The target is the bacterial quinol monooxygenase YgiN.

Target sequence: MFHIMVLLKVKNPRDIDTVATLLAQVSAVTLEEESCCKKLDVYHSQVDPNLFVLVEQWDKKEDWEAHRNERAFKEIYQPQVLPLVEREPHISELISTPRSL

Starting antibody Fv, with VH and VL each numbered sequentially: VH: EVQLQESGPSLVKPSQTLSLTCSVTGDSISKNKWSWIRKFPGNKLEYMGYIKDNGTTEYHPSLKSRISITRDTSKNQHYLQLSSVTTEDTATYYCANGGPEYWGEGTLVTVSA VL: DIVLTQSPATLSVTPGDSVSLSCRASQSIPVFLHWYQQKSHESPRLLIKYESLRESGIPSRFSGSGSGTDFTLSINSVETEDFGMYFCQQSNEFPVTFGGGTKLEIK

Here is the predicted structure of the unmutated complex.
């Protein structure tokens, strides 16, 4: 399992709603079309309205890298989202997931 | 090219079980979600439910007691069974993939005495 | 259940006119709104998915827009082949639901 959290900071506040819509489309299309993506949750910070956080899980790092060849990346994320944001990726390791009953 | 074709009876009597078959060509049913949708007289569409690639199902709550969606991967077919039908179940029945993106031609099923 | 209300019920236009079809959701459904066309004696055809993503092979005169509860399908310069029924559908939560439809007819 490959885990990554991506911080996306909107450059211009006028683009916040546009980025929110595009990211929802990216997450939906990715999960629909790319079976190796197990999670792509999009959070919009309630403290910093310019900040979005992507929480991603992929089968393998290679599958996450191959995402660049897919529709969600080539047609939405790269050409429409990335120009509007500053990207800060955090490749991560899961260190705790307490079970609740 | 993914193609779907419904088959089954066009006339069913009240209280009987409606049984339809969807034959899929151009894709394997073991890899996707496969669904049934119906269109009532008056152009109302209802998403009845689906079967997933792992064989589990999800059904519309109003149909849950009467509906069964199953599959036979060796025949590349999936099936709809709707028990205890009434005249209110008269509709055109479509099979589709999970989105749905690809629809069958539809088959009119009339429930009448 | 999420209710989708389409308006108008019928829209009568001349070929070449530009039109907008409305779909309103009873609660927020972010981008999980899709548009279908159904002509007489045909199966539904997916036009737009996830609010604004045009399906492959769909003419560029079709476009979708929206804002979480209010969604619009726009047809720029209607052609004679465009007449028929148009449905919106949500996939934000189960059960999946459809709107009541808008009939686009020649007049």
């Amino acid at each position: 399992m490959f885990h990554i959290m991506v911080l996306l900071k909107v450059k211009n506040p006028r683009d916040i709603d546009t980025v929110a819509t595009l990211l929802a489309q990216v997450s939906a299309v990715t999960l629909e079309e790319e079976s190796c993506c197990k999670k792509l949750d999009v959070y919009h910070s309630q403290v910093d309205p310019n900040l979005f956080v992507l929480v991603e899980q992929w089968d393998k790092k290679e599958d996450w890298e191959a995402h660049r060849n897919e529709r969600a990346f080539k047609e939405i994320y790269q050409p429409q989202v990335l120009p509007l944001v500053e990207r800060e990726p955090h490749i991560s390791e899961l260190i705790s997931t307490p079970r609740s009953l | 090219e993914v193609q779907l074709q419904e088959s089954g009876p066009s006339l069913v009597k009240p209280s009987q079980t409606l049984s339809l078959t969807c034959s899929v060509t151009g894709d394997s049913i073991s890899k996707n979600k496969w669904s049934w949708i119906r269109k009532f007289p008056g152009n109302k569409l209802e998403y009845m439910g689906y079967i997933k690639d792992n064989g589990t199902t999800e059904y519309h709550p109003s149909l849950k007691s009467r509906i069964s969606i199953t599959r036979d991967t060796s025949k590349n077919q999936h099936y709809l069974q709707l028990s205890s039908v009434t005249t209110e179940d008269t509709a055109t029945y479509y099979c589709a993939n999970g989105g749905p993106e690809y629809w069958g031609e539809g088959t009119l099923v009339t429930v009448s005495a | 259940d999420i209710v989708l209300t389409q308006s108008p019920a019928t829209l009568s236009v001349t070929p070449g006119d530009s039109v907008s079809l409305s779909c309103r959701a009873s609660q927020s459904i972010p981008v999980f709104l899709h548009w279908y066309q159904q002509k007489s004696h045909e199966s539904p055809r997916l036009l737009i998915k996830y609010e604004s993503l045009r399906e492959s092979g769909i003419p560029s005169r079709f476009s979708g827009s929206g804002s979480g509860t209010d969604f619009t399908l726009s047809i720029n310069s209607v052609e004679t082949e465009d007449f028929g029924m148009y449905f919106c559908q949500q996939s934000n939560e189960f059960p999946v639901t459809f709107g009541g439809g808008t009939k686009l007819e020649i007049k």

All structures and binding outcomes here are computed predictions, and none has been measured in an experiment.

What happens when VH E101K in CDR-H3 is paired with VL N92G in CDR-L3? The variant scores below the starting design, which remains the current lead. VH E101 sits near the like charge of target E32, and VL N92 has no steady target contact. Lysine should relieve that repulsion, yet the variant cannot be placed reliably on the target, so the contacts do not explain the result.

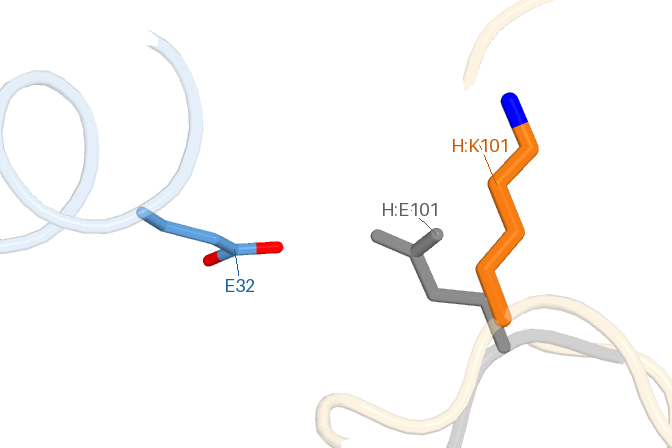
VH E101K beside target E32, with the old side chain gray, the new one orange and the target blue. Each close-up shows one of several predicted models, with close polar atoms joined by dashes; the text counts only contacts that most of the models share.

How do VH I29V in CDR-H1 and VH N54D in CDR-H2 fare? They are predicted to be tolerated, with no real gain, and are not kept. Neither position holds a steady target contact before or after, which probably explains why a smaller side chain and an added charge matter so little.

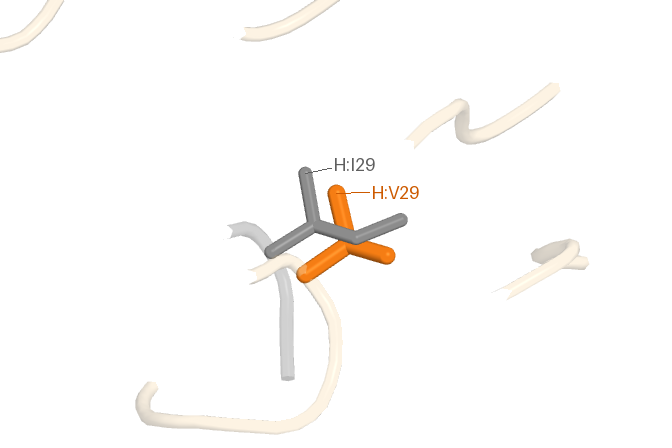
VH I29V, with no target residue near enough to draw.

What do VL S52L and R54Q do in CDR-L2? The predicted effect is strongly negative. In the current lead, VL S52 hydrogen-bonds to target Q25, while VL R54 only grazes target R71. The variant has no dependable pose, perhaps because leucine adds bulk and lacks serine's hydrogen-bonding hydroxyl.

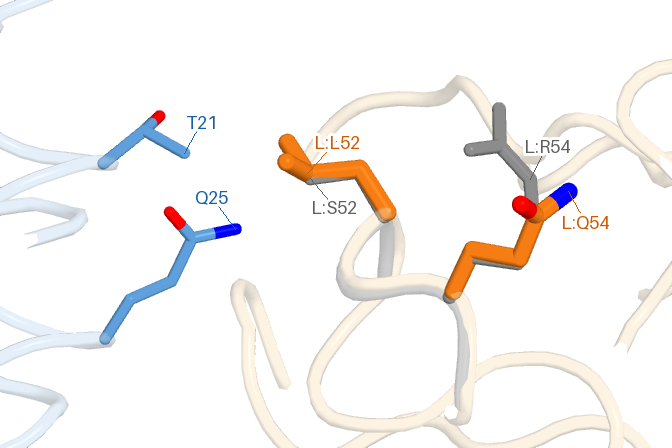
VL S52L and R54Q laid onto the earlier pose, with target T21 and Q25.

What comes of VL F32Y in CDR-L1 with Y50W and L53M in CDR-L2? This round scores level with the current lead, which stays. VL Y32 just brushes target A28, where phenylalanine packs against it. VL W50 keeps the backbone hydrogen bond to target Q25 and the packing on A28, V29 and E32, but loses the hydrogen bond to E32. VL M53 adds target V29 to its contacts with Q25 and I76. Elsewhere, VL K49 loses both a salt bridge to target E33 and an unfavorable approach to R71. Gains and losses may cancel.

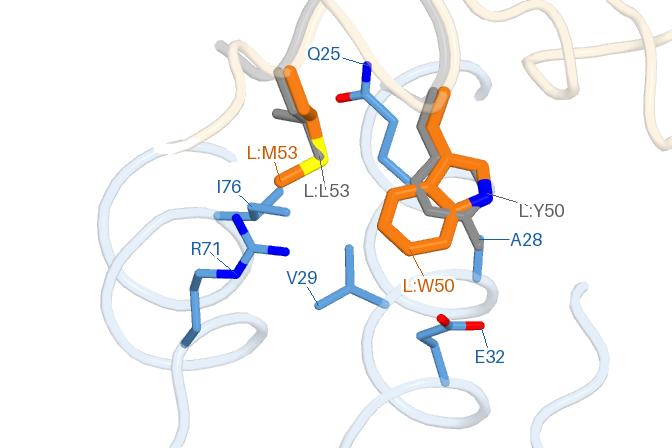
VL Y50W and L53M among target Q25, A28, V29, E32, R71 and I76.

How does the design respond to VL V31L in CDR-L1 and VL K49R in the framework? It is expected to be a much weaker binder. VL V31 rests against target T21, A24 and Q25, and VL K49 forms salt bridges with target E32 and E33. No reliable pose remains. Leucine may be too large for valine's place on the helix, but this round does not separate the edits.

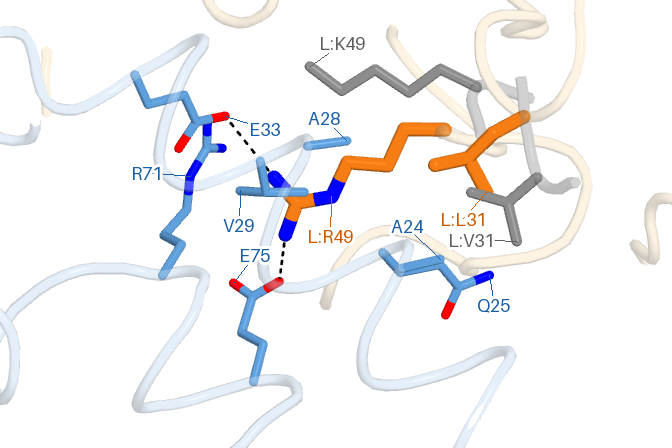
VL K49R and V31L near target A24, Q25, A28, V29, E33 and R71.

What if VH E101K comes with VL P30N in CDR-L1 and V96L in CDR-L3? The combination is predicted to be advantageous and becomes the current lead. VH K101 makes no steady target contact, but the like-charge pairing with target E32 is gone. VL N30 now brushes target A24, VL position 96 still has no steady contact, and VL R54 gains a backbone hydrogen bond to target R71. Charge relief may help, though the first round shows that VH E101K does not guarantee a gain.

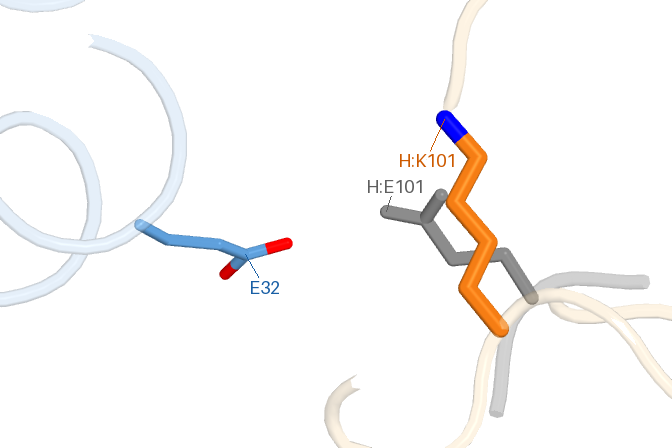
VH E101K and target E32.

What is the effect of VL V31Y, K49S and S52D? The variant scores far below the current lead and has no trustworthy pose. Serine cannot replace the salt bridges from VL K49 to target E32 and E33. Tyrosine may crowd target A24 and Q25, and aspartate may upset the hydrogen bond to Q25.

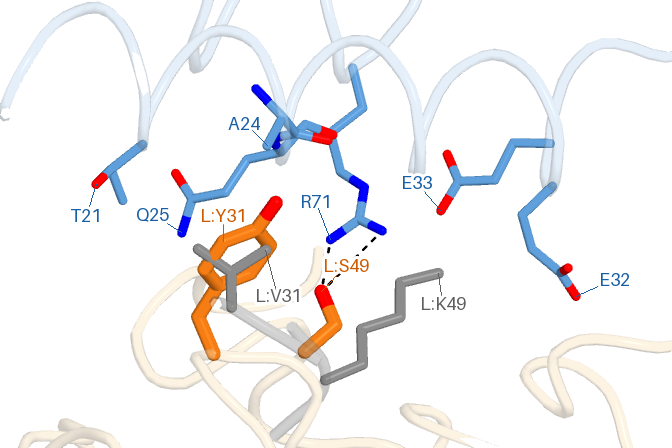
VL V31Y and K49S with target T21, A24, Q25, E32, E33 and R71.

Where do VL S52E and E55D, both in CDR-L2, take the design? They are predicted to be severely damaging, and the binder's placement becomes uncertain. Glutamate is much longer than the serine that bonds to target Q25. VL E55 lies near the like charge of target E33 but forms a salt bridge with R71, which the shorter aspartate might struggle to reach.

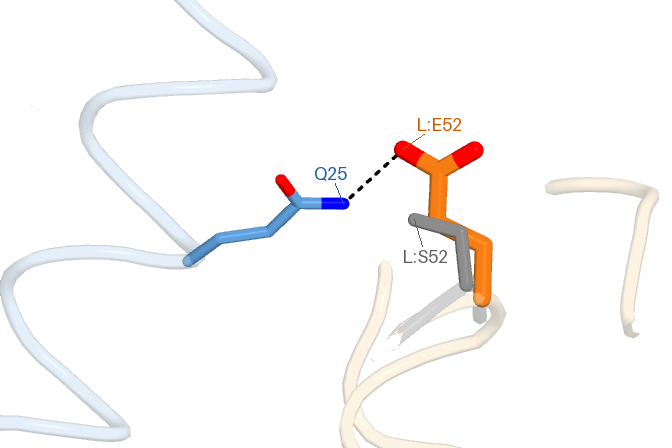
VL S52E beside target Q25.

What follows from VH G99S in CDR-H3 together with VL K49R? The variant is expected to be a stronger binder, and both edits are carried forward. Where glycine has no steady contact, VH S99 hydrogen-bonds to target E32. VL R49 gives up lysine's packing on target E32, but keeps the salt bridges to E32 and E33 and stays near R71. An extra donor for the acidic patch plausibly helps. Since arginine is accepted here, VL V31L looks the likelier cause of the earlier drop, although the surrounding design differs.

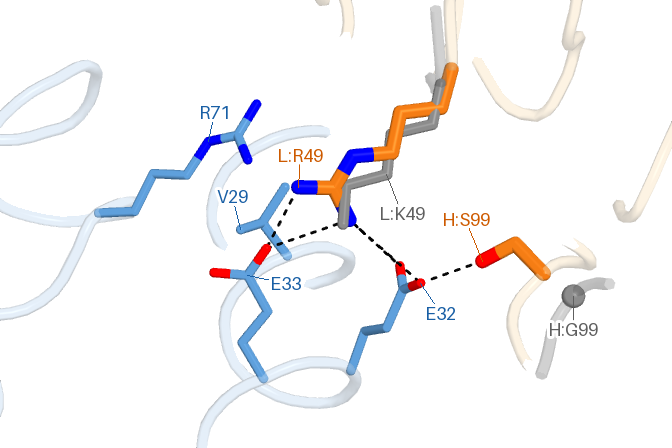
VL K49R and VH G99S with target V29, E32, E33 and R71.

How do VL F32L, L53M and R54Q compare with the current lead? They score below it. VL position 32 skims target A28 either way, VL M53 again adds target V29, and VL Q54 loses arginine's light touch on target R71. These small shifts do not clearly explain the decline.

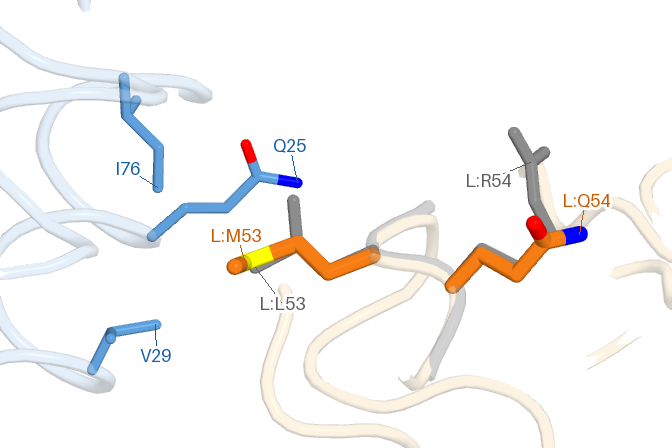
VL L53M and R54Q with target Q25, V29 and I76.

What about VH S99F with VL Y50K? The predicted effect is large and negative, with no credible pose. Both edits remove hydroxyls that hydrogen-bond to target E32. Lysine might seem to suit that acid, but it lacks the flat ring that VL Y50 lays against target A28 and V29.

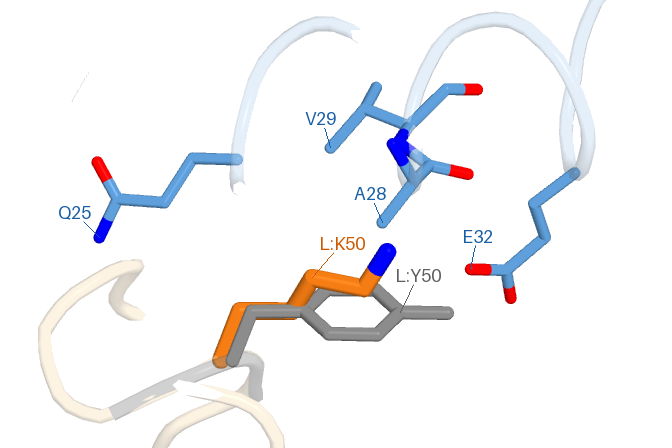
VL Y50K laid onto the earlier pose, with target Q25, A28, V29 and E32.

What happens with VL E51L in CDR-L2 and VL N92G? The pair scores above the current lead and replaces it. VL L51 lightly touches target T21 and Q25, where glutamate reaches only T21. VL position 92 still has no steady contact, while VL R49 gains packing against target V29. An uncharged side chain may let the loop settle better on the helix, but neither edit is tested alone.

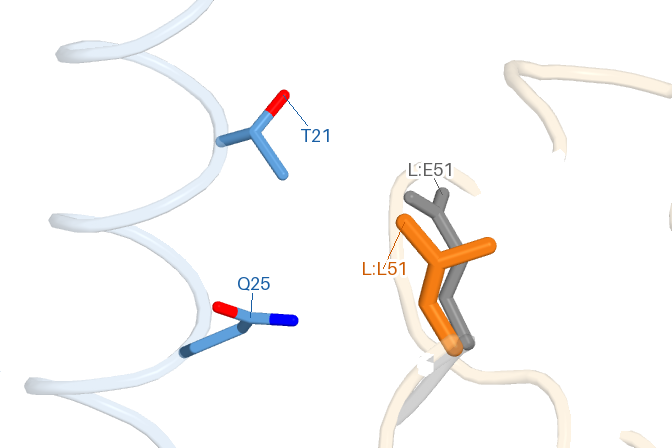
VL E51L beside target T21 and Q25.

How do VL V31Y, R49T and L53G play out? The result is expected to be a far weaker binder, and it cannot be positioned with confidence. Threonine cannot form arginine's salt bridges to target E32 and E33, and glycine has no side chain to cover target Q25 and I76. Tyrosine may also overfill valine's site at target T21, A24 and Q25.

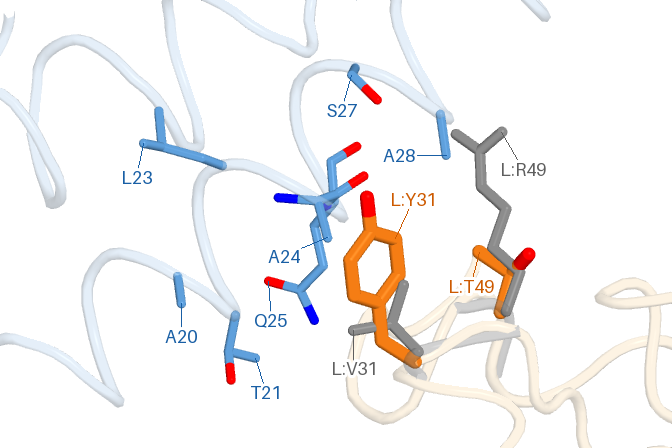
VL R49T and V31Y laid onto the earlier pose, with target residues including T21, A24, Q25 and A28.

What do VL N30D and S52Y bring? They are predicted to be highly damaging and leave the pose unresolved. VL N30 only grazes target A24, so the likelier cause is a large ring replacing the serine that bonds to target Q25, though the new charge may contribute.

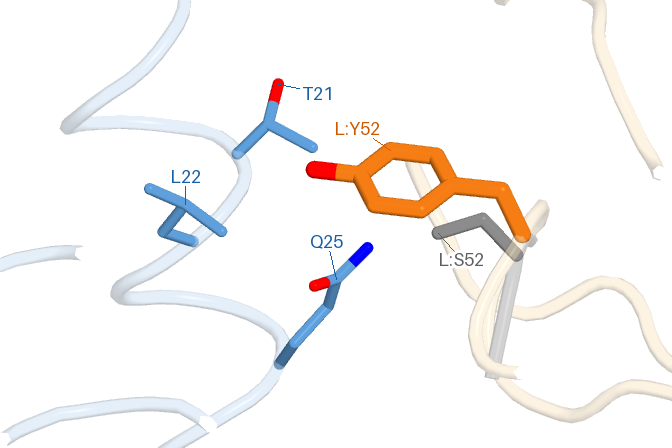
VL S52Y with target T21, L22 and Q25.

How does VL V31H fare alongside VL S52V? This round scores far below the current lead, with no convincing pose. Histidine puts a larger, polar ring where VL V31 meets target T21, A24 and Q25. VL V52 is fairly small but has no hydroxyl for target Q25, suggesting that compactness alone may not be enough there.

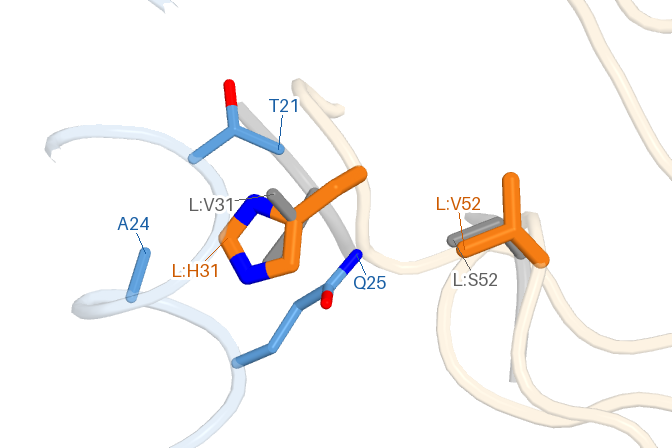
VL V31H and S52V with target T21, A24 and Q25.

What results from VL N30V and Y50T? The predicted effect is sharply negative, and the binder has no reliable placement. VL N30 makes only a glancing contact with target A24, whereas VL Y50 covers target A28, V29 and E32 and hydrogen-bonds to Q25 and E32. Threonine retains a hydroxyl but is probably too short to span that surface.

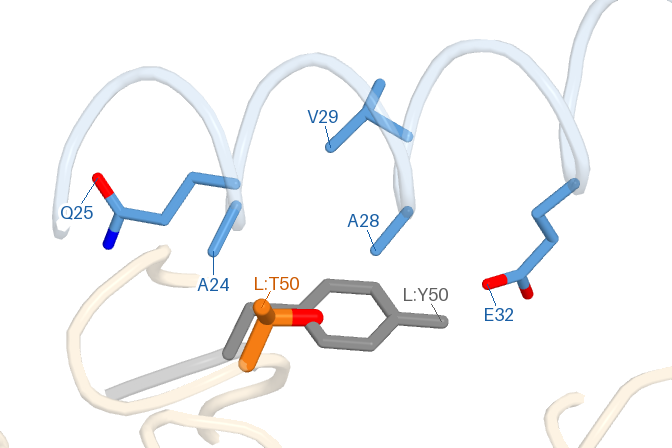
VL Y50T with target A24, Q25, A28, V29 and E32.

The best design overall carries VH G99S and E101K with VL P30N, K49R, E51L, N92G and V96L. It is expected to be a much stronger binder than the starting design, and its interface is predicted with confidence.

Final sequence: VH: EVQLQESGPSLVKPSQTLSLTCSVTGDSISKNKWSWIRKFPGNKLEYMGYIKDNGTTEYHPSLKSRISITRDTSKNQHYLQLSSVTTEDTATYYCANGSPKYWGEGTLVTVSA VL: DIVLTQSPATLSVTPGDSVSLSCRASQSINVFLHWYQQKSHESPRLLIRYLSLRESGIPSRFSGSGSGTDFTLSINSVETEDFGMYFCQQSGEFPLTFGGGTKLEIK

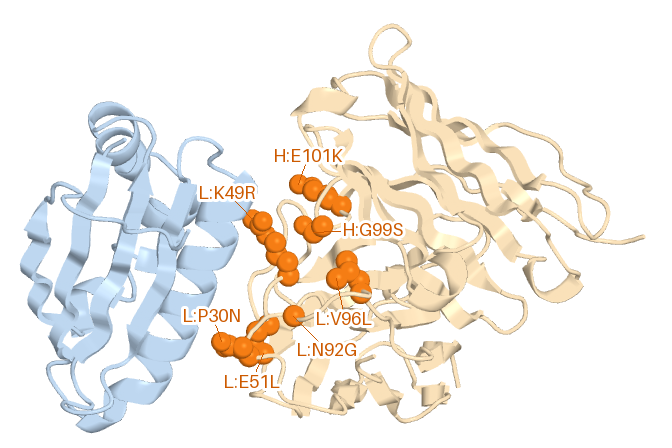
The whole final complex, with the target pale blue, the binder pale orange and side chains that differ from the start as orange spheres.

The predictions favor a binder that covers the target's helical surface from T21 to E33, mainly with VL. For the acidic target pair E32 and E33, they favor lysine or arginine at VL 49, serine at VH 99 as a hydrogen-bond donor, and probably no acid at VH 101. Along the helix, they favor compact valine at VL 31, an aromatic ring at VL 50, serine at VL 52 to bond with target Q25, and a hydrophobic side chain such as leucine at VL 53 against target Q25 and I76.

Because the edits come in groups, each single-position preference is an inference. With that caution, the predictions argue against enlarging VL 31, replacing the serine at VL 52, removing the positive charge at VL 49 or losing the ring at VL 50.